Nanobody variants against the Fe-S cluster assembly ATPase SufC

Target, SufC: MLSIKNLQASVGDKAILKGINLEVKAGEVHAIMGPNGSGKSTLSNVLAGRENTTVTGGSVTYQGKDLLALAVEERAREGVFLAFQYPVEIPGVGNVYLLKAALNAQRKHRGLPELDAMDFLALVKDKMKLMEMNESMLYRAVNEGFSGGEKKRNEILQMVVLEPSLAILDETDSGLDIDALKVVSHGVNSLRSPERAMILVTHYQRLLDYIKPDFVHVLSDGRIQRSGGPELALELEREGYAWVGDAKNAGVVAP

Starting nanobody, numbered sequentially along the chain: QVQLVESGGGLVQAGGSLRLSCAASGLTDSLNFMGWFRQAPGKEREFVAAIDLDGIANYADSVKGRFTISRDNSKNTQYLQMNSLKPEDTAVYYCAAVRVLGGYPNLVVRYWGQGTQVTVSS

Modelled complex:
Amino acid sequence: MLSIKNLQASVGDKAILKGINLEVKAGEVHAIMGPNGSGKSTLSNVLAGRENTTVTGGSVTYQGKDLLALAVEERAREGVFLAFQYPVEIPGVGNVYLLKAALNAQRKHRGLPELDAMDFLALVKDKMKLMEMNESMLYRAVNEGFSGGEKKRNEILQMVVLEPSLAILDETDSGLDIDALKVVSHGVNSLRSPERAMILVTHYQRLLDYIKPDFVHVLSDGRIQRSGGPELALELEREGYAWVGDAKNAGVVAP
Amino acid sequence: QVQLVESGGGLVQAGGSLRLSCAASGLTDSLNFMGWFRQAPGKEREFVAAIDLDGIANYADSVKGRFTISRDNSKNTQYLQMNSLKPEDTAVYYCAAVRVLGGYPNLVVRYWGQGTQVTVSS
């Protein structure tokens, strides 16, 4: 599914990723954890194809393709999802119809018929029911636009509707908000399948109590320092990142 | 590169009608949304109308019932039929379009035409 070999990247002039090695198979859920400044968000941004990072070395293979050679929209058509940005506001265009346009772009790329507005809204209603989301959210999406307070629910709804082959969830900004933990965990658990891979980027160990990843990786100073099963998250909860932050930790703050 | 070419502007008396056209070129795919904005002298550009690929249209309150937007997806062309024109409709009318990039609803490209003058005399 995804193979990262010696990935190096910078933000501006500062080297942030200093040789990342990671193998992700279809059906697996991987958690990337580490202290602030470890490069977690830089890794998610590189995989997303965001322009604020520069790849300086290594390779990333996604489903046999060079991911780094694909533009952001090509990655999305190939089934890569990033949940880190609220849809833009465009006068005269409801936010739910931007999601319809995105889904139909994917369906067309896969040789599937495009959905009309009625079929699309029925799909969204079914996904919202599965996710136990309030149907009033759909009314607002059709008639108004999502408020900033519904941002996490919108991100997860987009993921569930788009049904990606690889989902990358950057939860470094989520904090300990119980509503966010529930929404993210429900979305990830509902989308677990043998054909789908997921990468969670977080420093909050409590999120992993709800999701239970197959693998946990500790990112420090631009490198994966330790990998293990879900037990590693419990170890980090008890001991913190003290072993990573010991006297030898002089790394650059990640953007 | 997408290019938007506008036509149909001009001078008309109040109560009259005009039909604006905007043809898009430089794409193999249809634009997800097409629309019109207008800017009167000394004022900010304001939304007039938009239409999606399915023909679902939205209008500014000031033009509802008088203006009709339509599109021909096979020609990548949109039309704005302006009826019952008022002097306050006088403005430069800009063709606009939006393309949603790939499968990301928050990744869009916006395109603008050069504008066409509409003048409604009393």
């Amino acid at each position: 599914m995804l193979s990262i070999k010696n990935l190096q990247a910078s933000v501006g002039d500062k080297a942030i990723l200093k040789g990342i090695n990671l193998e992700v198979k279809a059906g697996e859920v991987h958690a990337i954890m580490g202290p602030n400044g470890s490069g977690k968000s830089t890794l998610s941004n590189v995989l997303a194809g965001r322009e604020n990072t520069t790849v300086t070395g290594g390779s990333v293979t996604y489903q046999g393709k060079d991911l780094l050679a694909l533009a952001v929209e090509e990655r999305a058509r190939e089934g890569v999802f990033l949940a880190f940005q609220y849809p833009v506001e465009i006068p005269g265009v409801g936010n739910v119809y931007l999601l319809k346009a995105a889904l139909n772009a994917q369906r067309k790329h896969r040789g599937l018929p495009e959905l009309d507005a009625m079929d699309f809204l029925a799909l969204v209603k079914d996904k919202m029911k599965l996710m136990e989301m309030n149907e009033s959210m759909l009314y607002r999406a059709v008639n108004e636009g999502f408020s900033g307070g519904e941002k996490k629910r919108n991100e997860i709804l987009q993921m569930v509707v788009l049904e990606p082959s690889l989902a990358i969830l950057d939860e470094t900004d989520s904090g300990l908000d119980i509503d966010a933990l529930k929404v993210v965990s429900h979305g990830v658990n509902s989308l677990r399948s043998p054909e789908r891979a997921m990468i969670l980027v977080t420093h909050y160990q409590r999120l992993l109590d709800y999701i239970k990843p197959d693998f946990v990786h500790v990112l420090s100073d631009g490198r994966i320092q330790r990998s293990g099963g879900p037990e590693l998250a419990l170890e980090l909860e008890r001991e913190g990142y003290a072993w990573v932050g010991d006297a030898k930790n002089a790394g650059v703050v990640a953007p | 590169q997408v290019q938007l070419v506008e036509s149909g502007g001009g001078l008309v008396q109040a109560g009259g009608s005009l039909r604006l056209s905007c043809a898009a070129s430089g794409l193999t795919d249809s634009l997800n949304f097409m629309g019109w904005f207008r800017q009167a002298p000394g004022k900010e550009r304001e939304f007039v109308a938009a239409i999606d690929l399915d023909g679902i249209a939205n209008y500014a309150d000031s033009v509802k019932g008088r203006f009709t937007i339509s599109r021909d997806n096979s020609k990548n062309t949109q039309y704005l039929q302006m009826n019952s024109l008022k002097p306050e409709d006088t403005a430069v009318y800009y063709c606009a379009a939006v393309r949603v990039l790939g499968g990301y609803p928050n990744l869009v490209v916006r395109y603008w035409g050069q504008g066409t003058q509409v003048t409604v005399s009393s």

All structures and outcomes here were computed rather than measured, so the effect of each mutation is a prediction.

The first variant changed the nanobody's valine 100 to glutamate, tyrosine 104 to arginine and leucine 107 to serine. The predicted effect on affinity was strongly detrimental. These CDR3 residues had lain against SufC's Ala101, Ala102, Val72, Ala76 and Phe81, and the variant had no reliable pose. Charged and polar groups probably suited that hydrophobic surface poorly.

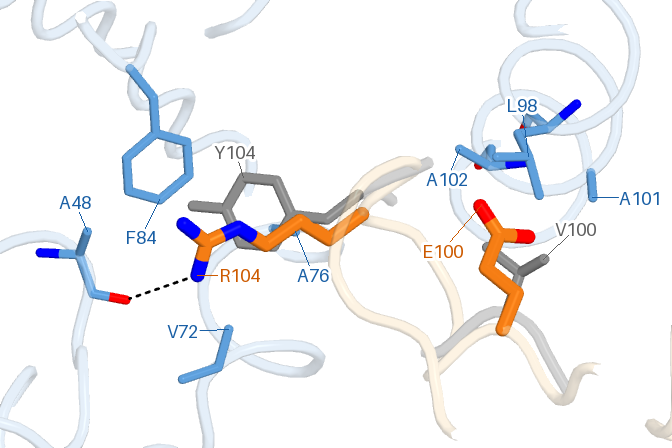
Tyrosine 104 to arginine and valine 100 to glutamate near SufC's Val72 and Ala101, with old side chains gray, new ones orange and target residues blue. Dashes in these pictures mark polar contacts in a single prediction; only those that persist from model to model count as bonds in the text.

Per the model, aspartate 52 to lysine, valine 100 to glycine and asparagine 106 to threonine probably lowered affinity sharply. No dependable pose emerged. Lysine put a positive charge where Asp52 had paired with SufC's Lys100, glycine removed a packing side chain, and threonine may have missed Asn106's hydrogen bond to the target's Gln85 backbone.

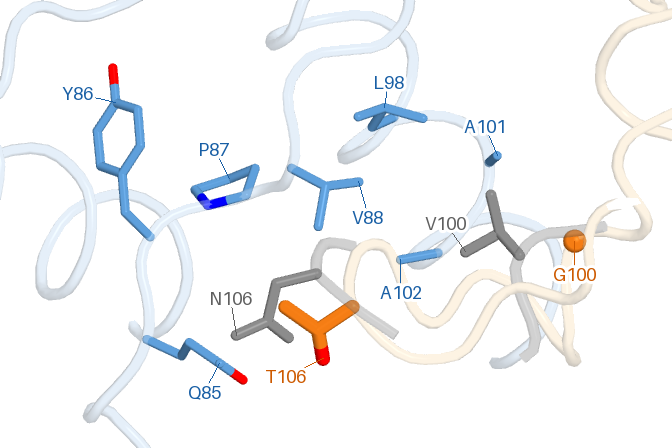
Asparagine 106 to threonine and valine 100 to glycine, laid onto the parent's pose near SufC's Gln85 and Ala101.

Aspartate 52 to threonine, alone, strengthened predicted binding, and this variant became the parent. The CDR2 residue gave up its salt bridge with SufC's Lys100 and only grazed the target's Tyr97. The contacts did not explain the gain, though a neutral side chain may have been cheaper to shield from water.

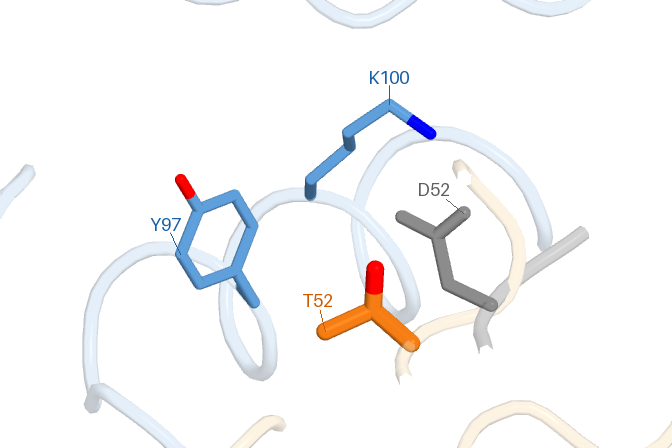
Aspartate 52 to threonine beside SufC's Tyr97 and Lys100.

Phenylalanine 33 to isoleucine, glycine 103 to methionine and valine 109 to tyrosine gave a far better predicted binder, and all were carried forward. The pose shifted. Where glycine had made only glancing contact, Met103 nestled among SufC's Val88, Leu98, Leu99, Ala102 and Leu162. Tyr109, replacing a valine with no steady contact, lay against the target's Ile90 and Pro91 and hydrogen-bonded to the Pro91 backbone. In CDR1, Ile33 kept SufC's Val93 and Tyr97 but lost Leu98. The added hydrophobic burial was a plausible cause, although no mutation was isolated.

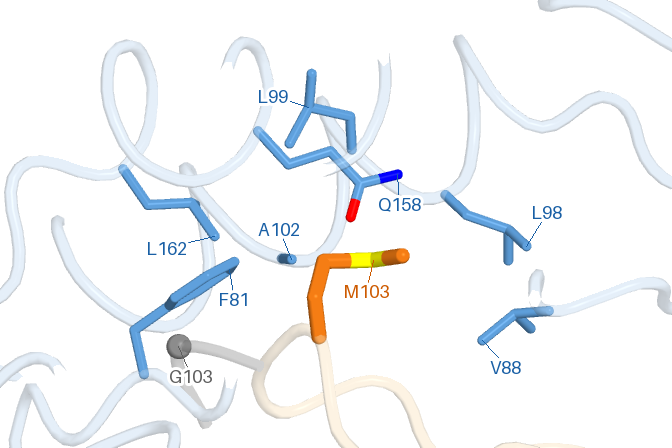
Glycine 103 to methionine among SufC's Val88, Leu98, Leu99 and Leu162, with the old binder laid onto the new pose.

With asparagine 58 to threonine, leucine 101 to lysine and proline 105 to tryptophan, the nanobody was predicted to engage SufC much less strongly than the parent did. Asn58 had hydrogen-bonded to the target's Gly92 backbone, Leu101 had rested on its Glu73 and Arg77, and Pro105 on its Arg50 and Gln85. The variant could not be placed with confidence, so the cause stayed unclear.

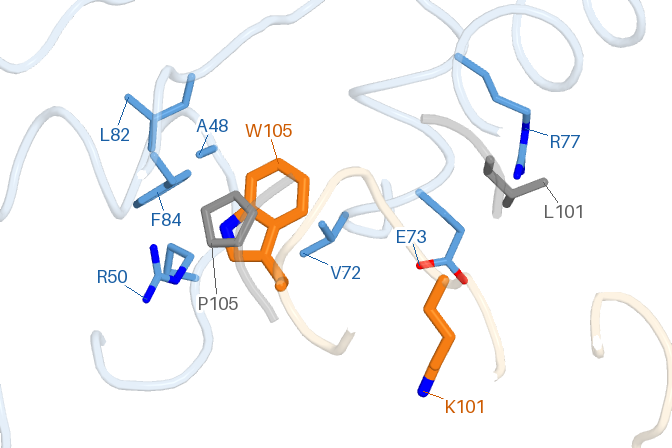
Proline 105 to tryptophan and leucine 101 to lysine near SufC's Arg50, Glu73 and Arg77.

After asparagine 32 to methionine, proline 105 to histidine and tyrosine 109 to phenylalanine, the modelled interface was plausibly far less stable. Met32 stayed on SufC's Tyr97 and Ala101, and His105 reached its Ala48, Val72 and Phe84. Phe109 kept the ring packing but, lacking a hydroxyl, lost the hydrogen bond to the target's Pro91, which may have contributed.

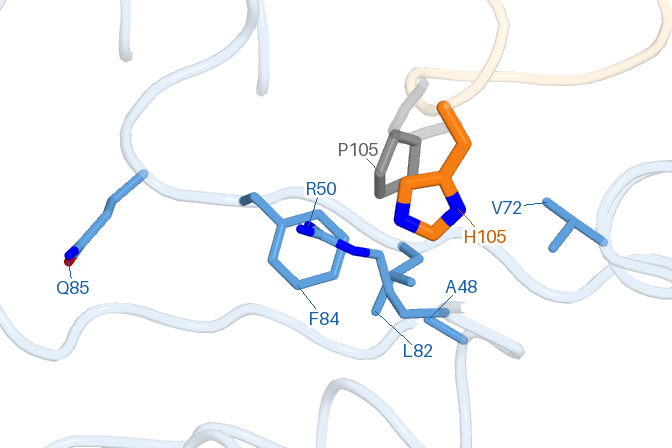
Proline 105 to histidine near SufC's Ala48, Arg50, Val72 and Phe84.

Next came threonine 52 to aspartate, methionine 103 to glycine and tyrosine 109 to valine, and the expected effect on affinity was severely detrimental. These reversions shifted the pose and restored the salt bridge with SufC's Lys100, but removed the packing on its Leu98, Leu99, Ile90 and Pro91. Ile33 remained, so it was evidently not enough to sustain the earlier gains.

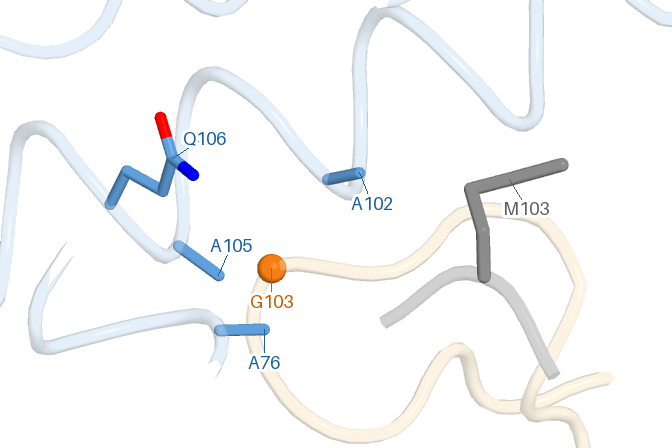
Methionine 103 to glycine near SufC's Ala76, Ala102 and Ala105, with the old binder laid onto the new pose.

Threonine 52 to valine, valine 100 to methionine and tyrosine 104 to aspartate probably cost a great deal of affinity, per the model. Val52 touched SufC's Val93 instead of Tyr97, while Met100 kept the same partners as valine. Asp104 held the target's Val72 but lost Glu73 and Ala76, and its charge may have been unwelcome near that glutamate.

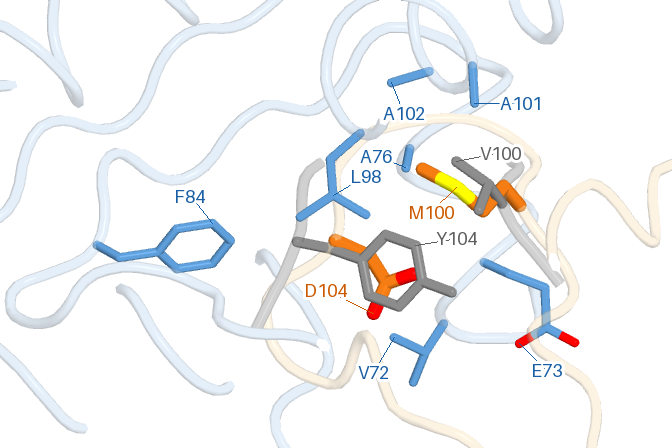
Tyrosine 104 to aspartate and valine 100 to methionine near SufC's Val72, Glu73 and Ala101.

Aspartate 54 to glycine, leucine 101 to isoleucine and leucine 107 to glutamate greatly weakened predicted binding. No credible pose was found. Glycine removed Asp54's salt bridge with SufC's Lys100, and isoleucine added branching beside a backbone hydrogen bond to its Arg77. Glutamate seemed a particularly poor match for the target's Val88 and Ile90, which Leu107 had covered.

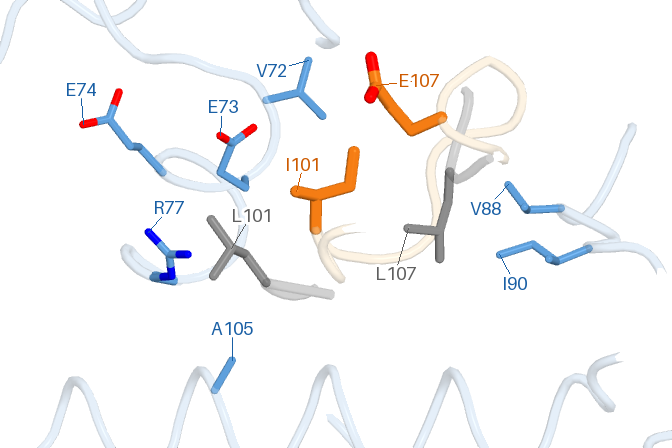
Leucine 101 to isoleucine and leucine 107 to glutamate near SufC's Arg77, Val88 and Ile90.

Leucine 53 to aspartate, tyrosine 104 to alanine and proline 105 to tryptophan made a better predicted binder, which became the parent. Asp53 hydrogen-bonded to SufC's Tyr97, which leucine had only brushed. Trp105 lay against the target's Arg50 and Val72 and hydrogen-bonded to its Ala48 backbone. Ala104 kept only SufC's Val72, while the nanobody's Asn106 gained a hydrogen bond to SufC's Glu73. Tryptophan had been part of an earlier loss, so its value may have depended on accompanying changes, such as the smaller neighbour.

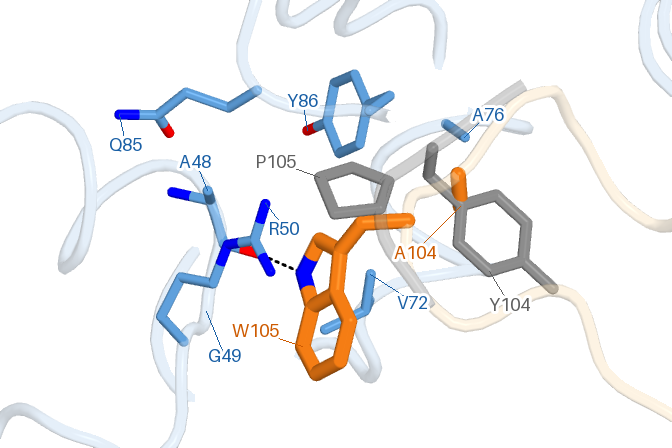
Proline 105 to tryptophan and tyrosine 104 to alanine near SufC's Ala48, Arg50 and Val72.

The variant with isoleucine 33 to valine, aspartate 54 to asparagine and tyrosine 109 to tryptophan engaged SufC far less strongly than the parent in the model. Val33 kept its partners, and Asn54 lost the salt bridge with the target's Lys100. Trp109 touched SufC's Ile90 but no longer its Pro91, which the framework residue Phe37 also lost. The larger ring may have disturbed the fit around that loop.

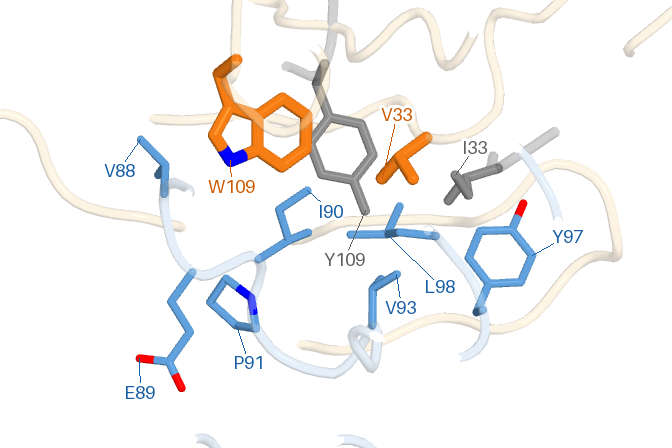
Isoleucine 33 to valine and tyrosine 109 to tryptophan near SufC's Ile90, Pro91 and Val93.

Valine 100 to phenylalanine, alanine 104 to valine and tryptophan 105 to glutamate left a modelled interface that was plausibly much less stable. Phe100 and Val104 found no new partners. Glu105 gave up tryptophan's packing and hydrogen bond and sat near SufC's Glu73, a likely repulsion. The nanobody's Met103 also lost the target's Leu98 and Leu99.

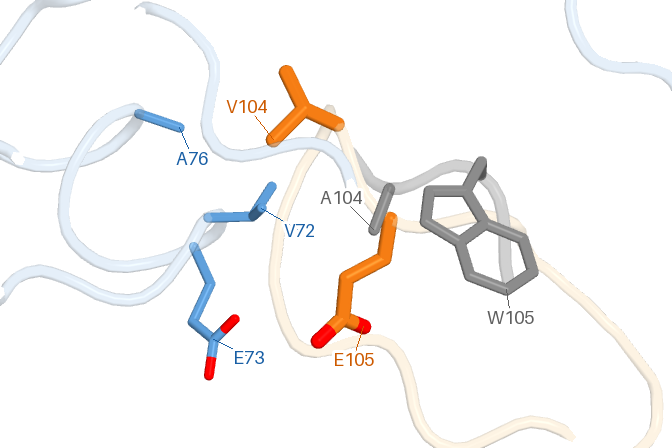
Tryptophan 105 to glutamate and alanine 104 to valine near SufC's Val72 and Glu73, with the old binder laid onto the new pose.

For isoleucine 33 to phenylalanine, valine 100 to tryptophan and leucine 107 to phenylalanine, the computed effect on affinity was heavily detrimental. The pose was too uncertain to read. The aliphatic originals had fitted against SufC's Val93, Ala101, Ala102, Val88 and Ile90, and the aromatic replacements together were probably too bulky.

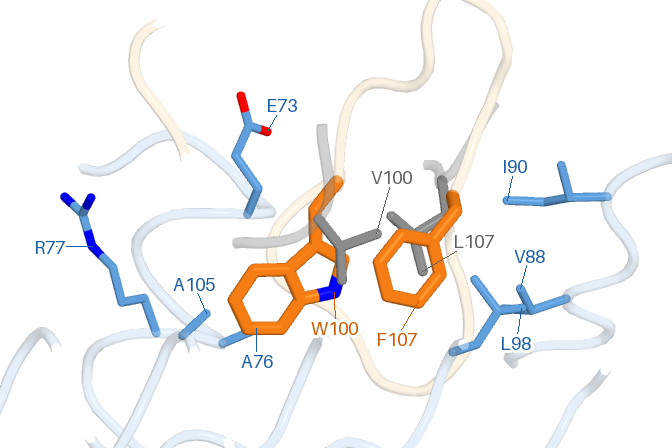
Valine 100 to tryptophan and leucine 107 to phenylalanine, laid onto the parent's pose near SufC's Val88, Ile90 and Leu98.

According to the model, leucine 101 to arginine, asparagine 106 to lysine and valine 108 to tyrosine probably lowered affinity. Arg101 kept SufC's Glu73 but brought its charge close to the target's Arg77. Lys106 traded contacts with SufC's Val72 and Glu73 for a salt bridge to its Glu51, and Tyr108, like valine, scarcely reached the target's Ile90. The new ion pair apparently did not offset the losses, which included Met103's packing on SufC's Leu98.

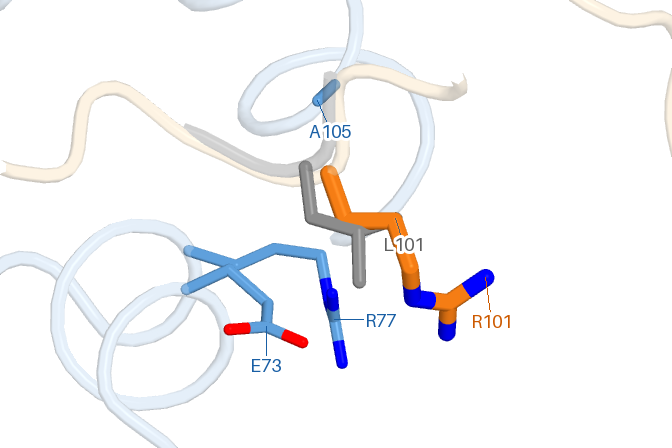
Leucine 101 to arginine near SufC's Glu73 and Arg77.

Isoleucine 33 to serine, leucine 101 to lysine and glycine 102 to alanine strengthened predicted binding, and all were kept. Lys101 lay on SufC's Glu73 with a backbone hydrogen bond to its Arg77, and the nanobody's Ala102 added packing on Glu73 that glycine had lacked. Ser33 largely withdrew from the target's Val93 and Tyr97, but the nanobody's Thr52 reached the former and its Asn32 gained a hydrogen bond to the latter. Asp54's salt bridge disappeared, suggesting it was dispensable. With lysine 101 and tryptophan 105 both accepted, their earlier loss cast suspicion on the accompanying threonine 58, though the background differed.

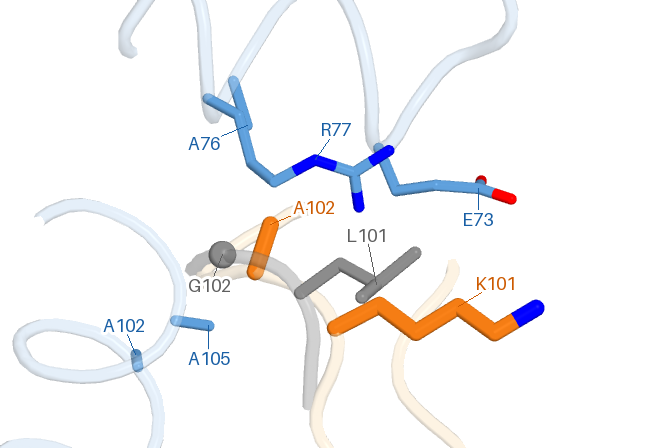
Glycine 102 to alanine and leucine 101 to lysine near SufC's Glu73 and Arg77.

Alanine 102 to tryptophan, methionine 103 to valine and tryptophan 105 to aspartate produced a far worse predicted binder, with no trustworthy pose. Tryptophan may have crowded SufC's Glu73, valine was probably too short to reach its Leu99 and Leu162, and aspartate removed the ring that had spanned its Ala48 to Glu51.

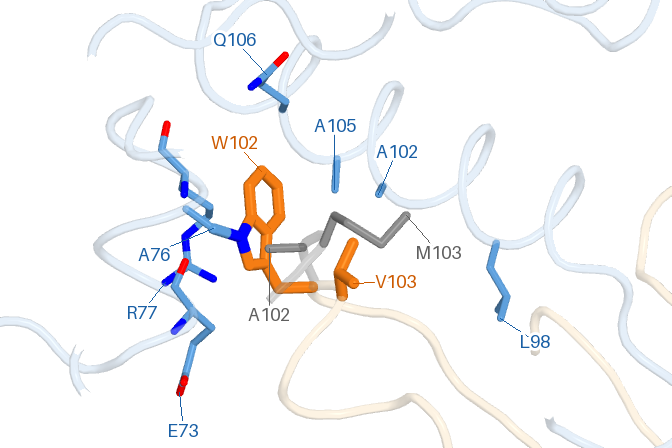
Methionine 103 to valine and alanine 102 to tryptophan near SufC's Glu73, Ala76 and Leu98.

With valine 100 to phenylalanine, methionine 103 to tyrosine and leucine 107 to arginine, modelled engagement was much weaker than the parent's. Again no pose was convincing. All the original side chains had converged on SufC's Leu98, and rigid rings and a charge probably could not reproduce that close hydrophobic fit.

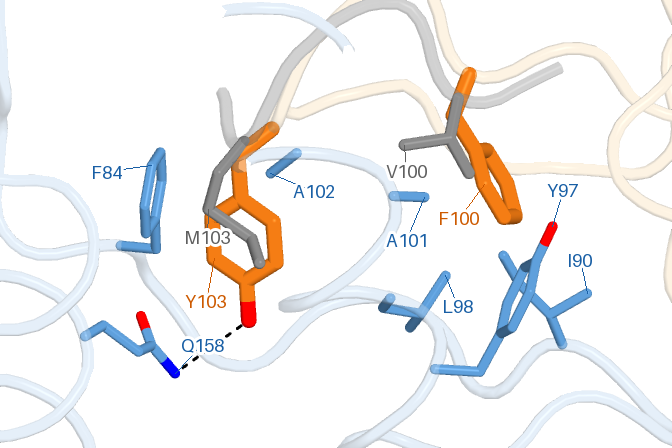
Methionine 103 to tyrosine and valine 100 to phenylalanine near SufC's Leu98, Ala101 and Ala102.

The best design overall was the variant that introduced Ser33, Lys101 and Ala102, inheriting Thr52, Asp53, Met103, Ala104, Trp105 and Tyr109. It was predicted to bind far better than the starting nanobody, with a confidently modelled interface.

Final nanobody: QVQLVESGGGLVQAGGSLRLSCAASGLTDSLNSMGWFRQAPGKEREFVAAITDDGIANYADSVKGRFTISRDNSKNTQYLQMNSLKPEDTAVYYCAAVRVKAMAWNLVYRYWGQGTQVTVSS

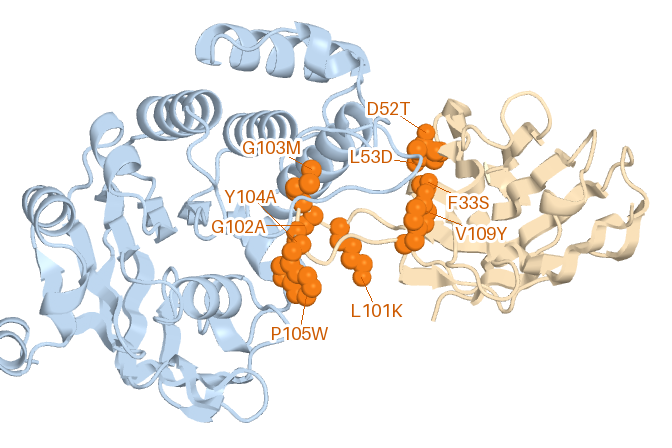
The final complex, with SufC pale blue, the nanobody pale orange and side chains that differ from the start as orange spheres.

The predictions favored an aliphatic CDR3 core, with flexible Met103 flanked by Val100 and Leu107, covering SufC's Val88, Leu98, Leu99 and Ala102. Around it they favored aromatics able to hydrogen-bond to the target's backbone: Trp105 at Ala48 and Tyr109 at Pro91. The nanobody's Phe37, Phe47 and Asn58 held SufC's Pro91 and Gly92, its small polar Asn32, Thr52 and Asp53 surrounded SufC's Tyr97, and its Lys101, Ala102 and Asn106 met SufC's Glu73.

The predictions disfavored variants with charged, polar or aromatic replacements at nanobody positions 100, 103 and 107, acids at 104 or 105, or loss of Tyr109. Salt bridges appeared to matter less than close packing. Only threonine 52 was tested alone, so the other preferences remained inferences from combined mutations.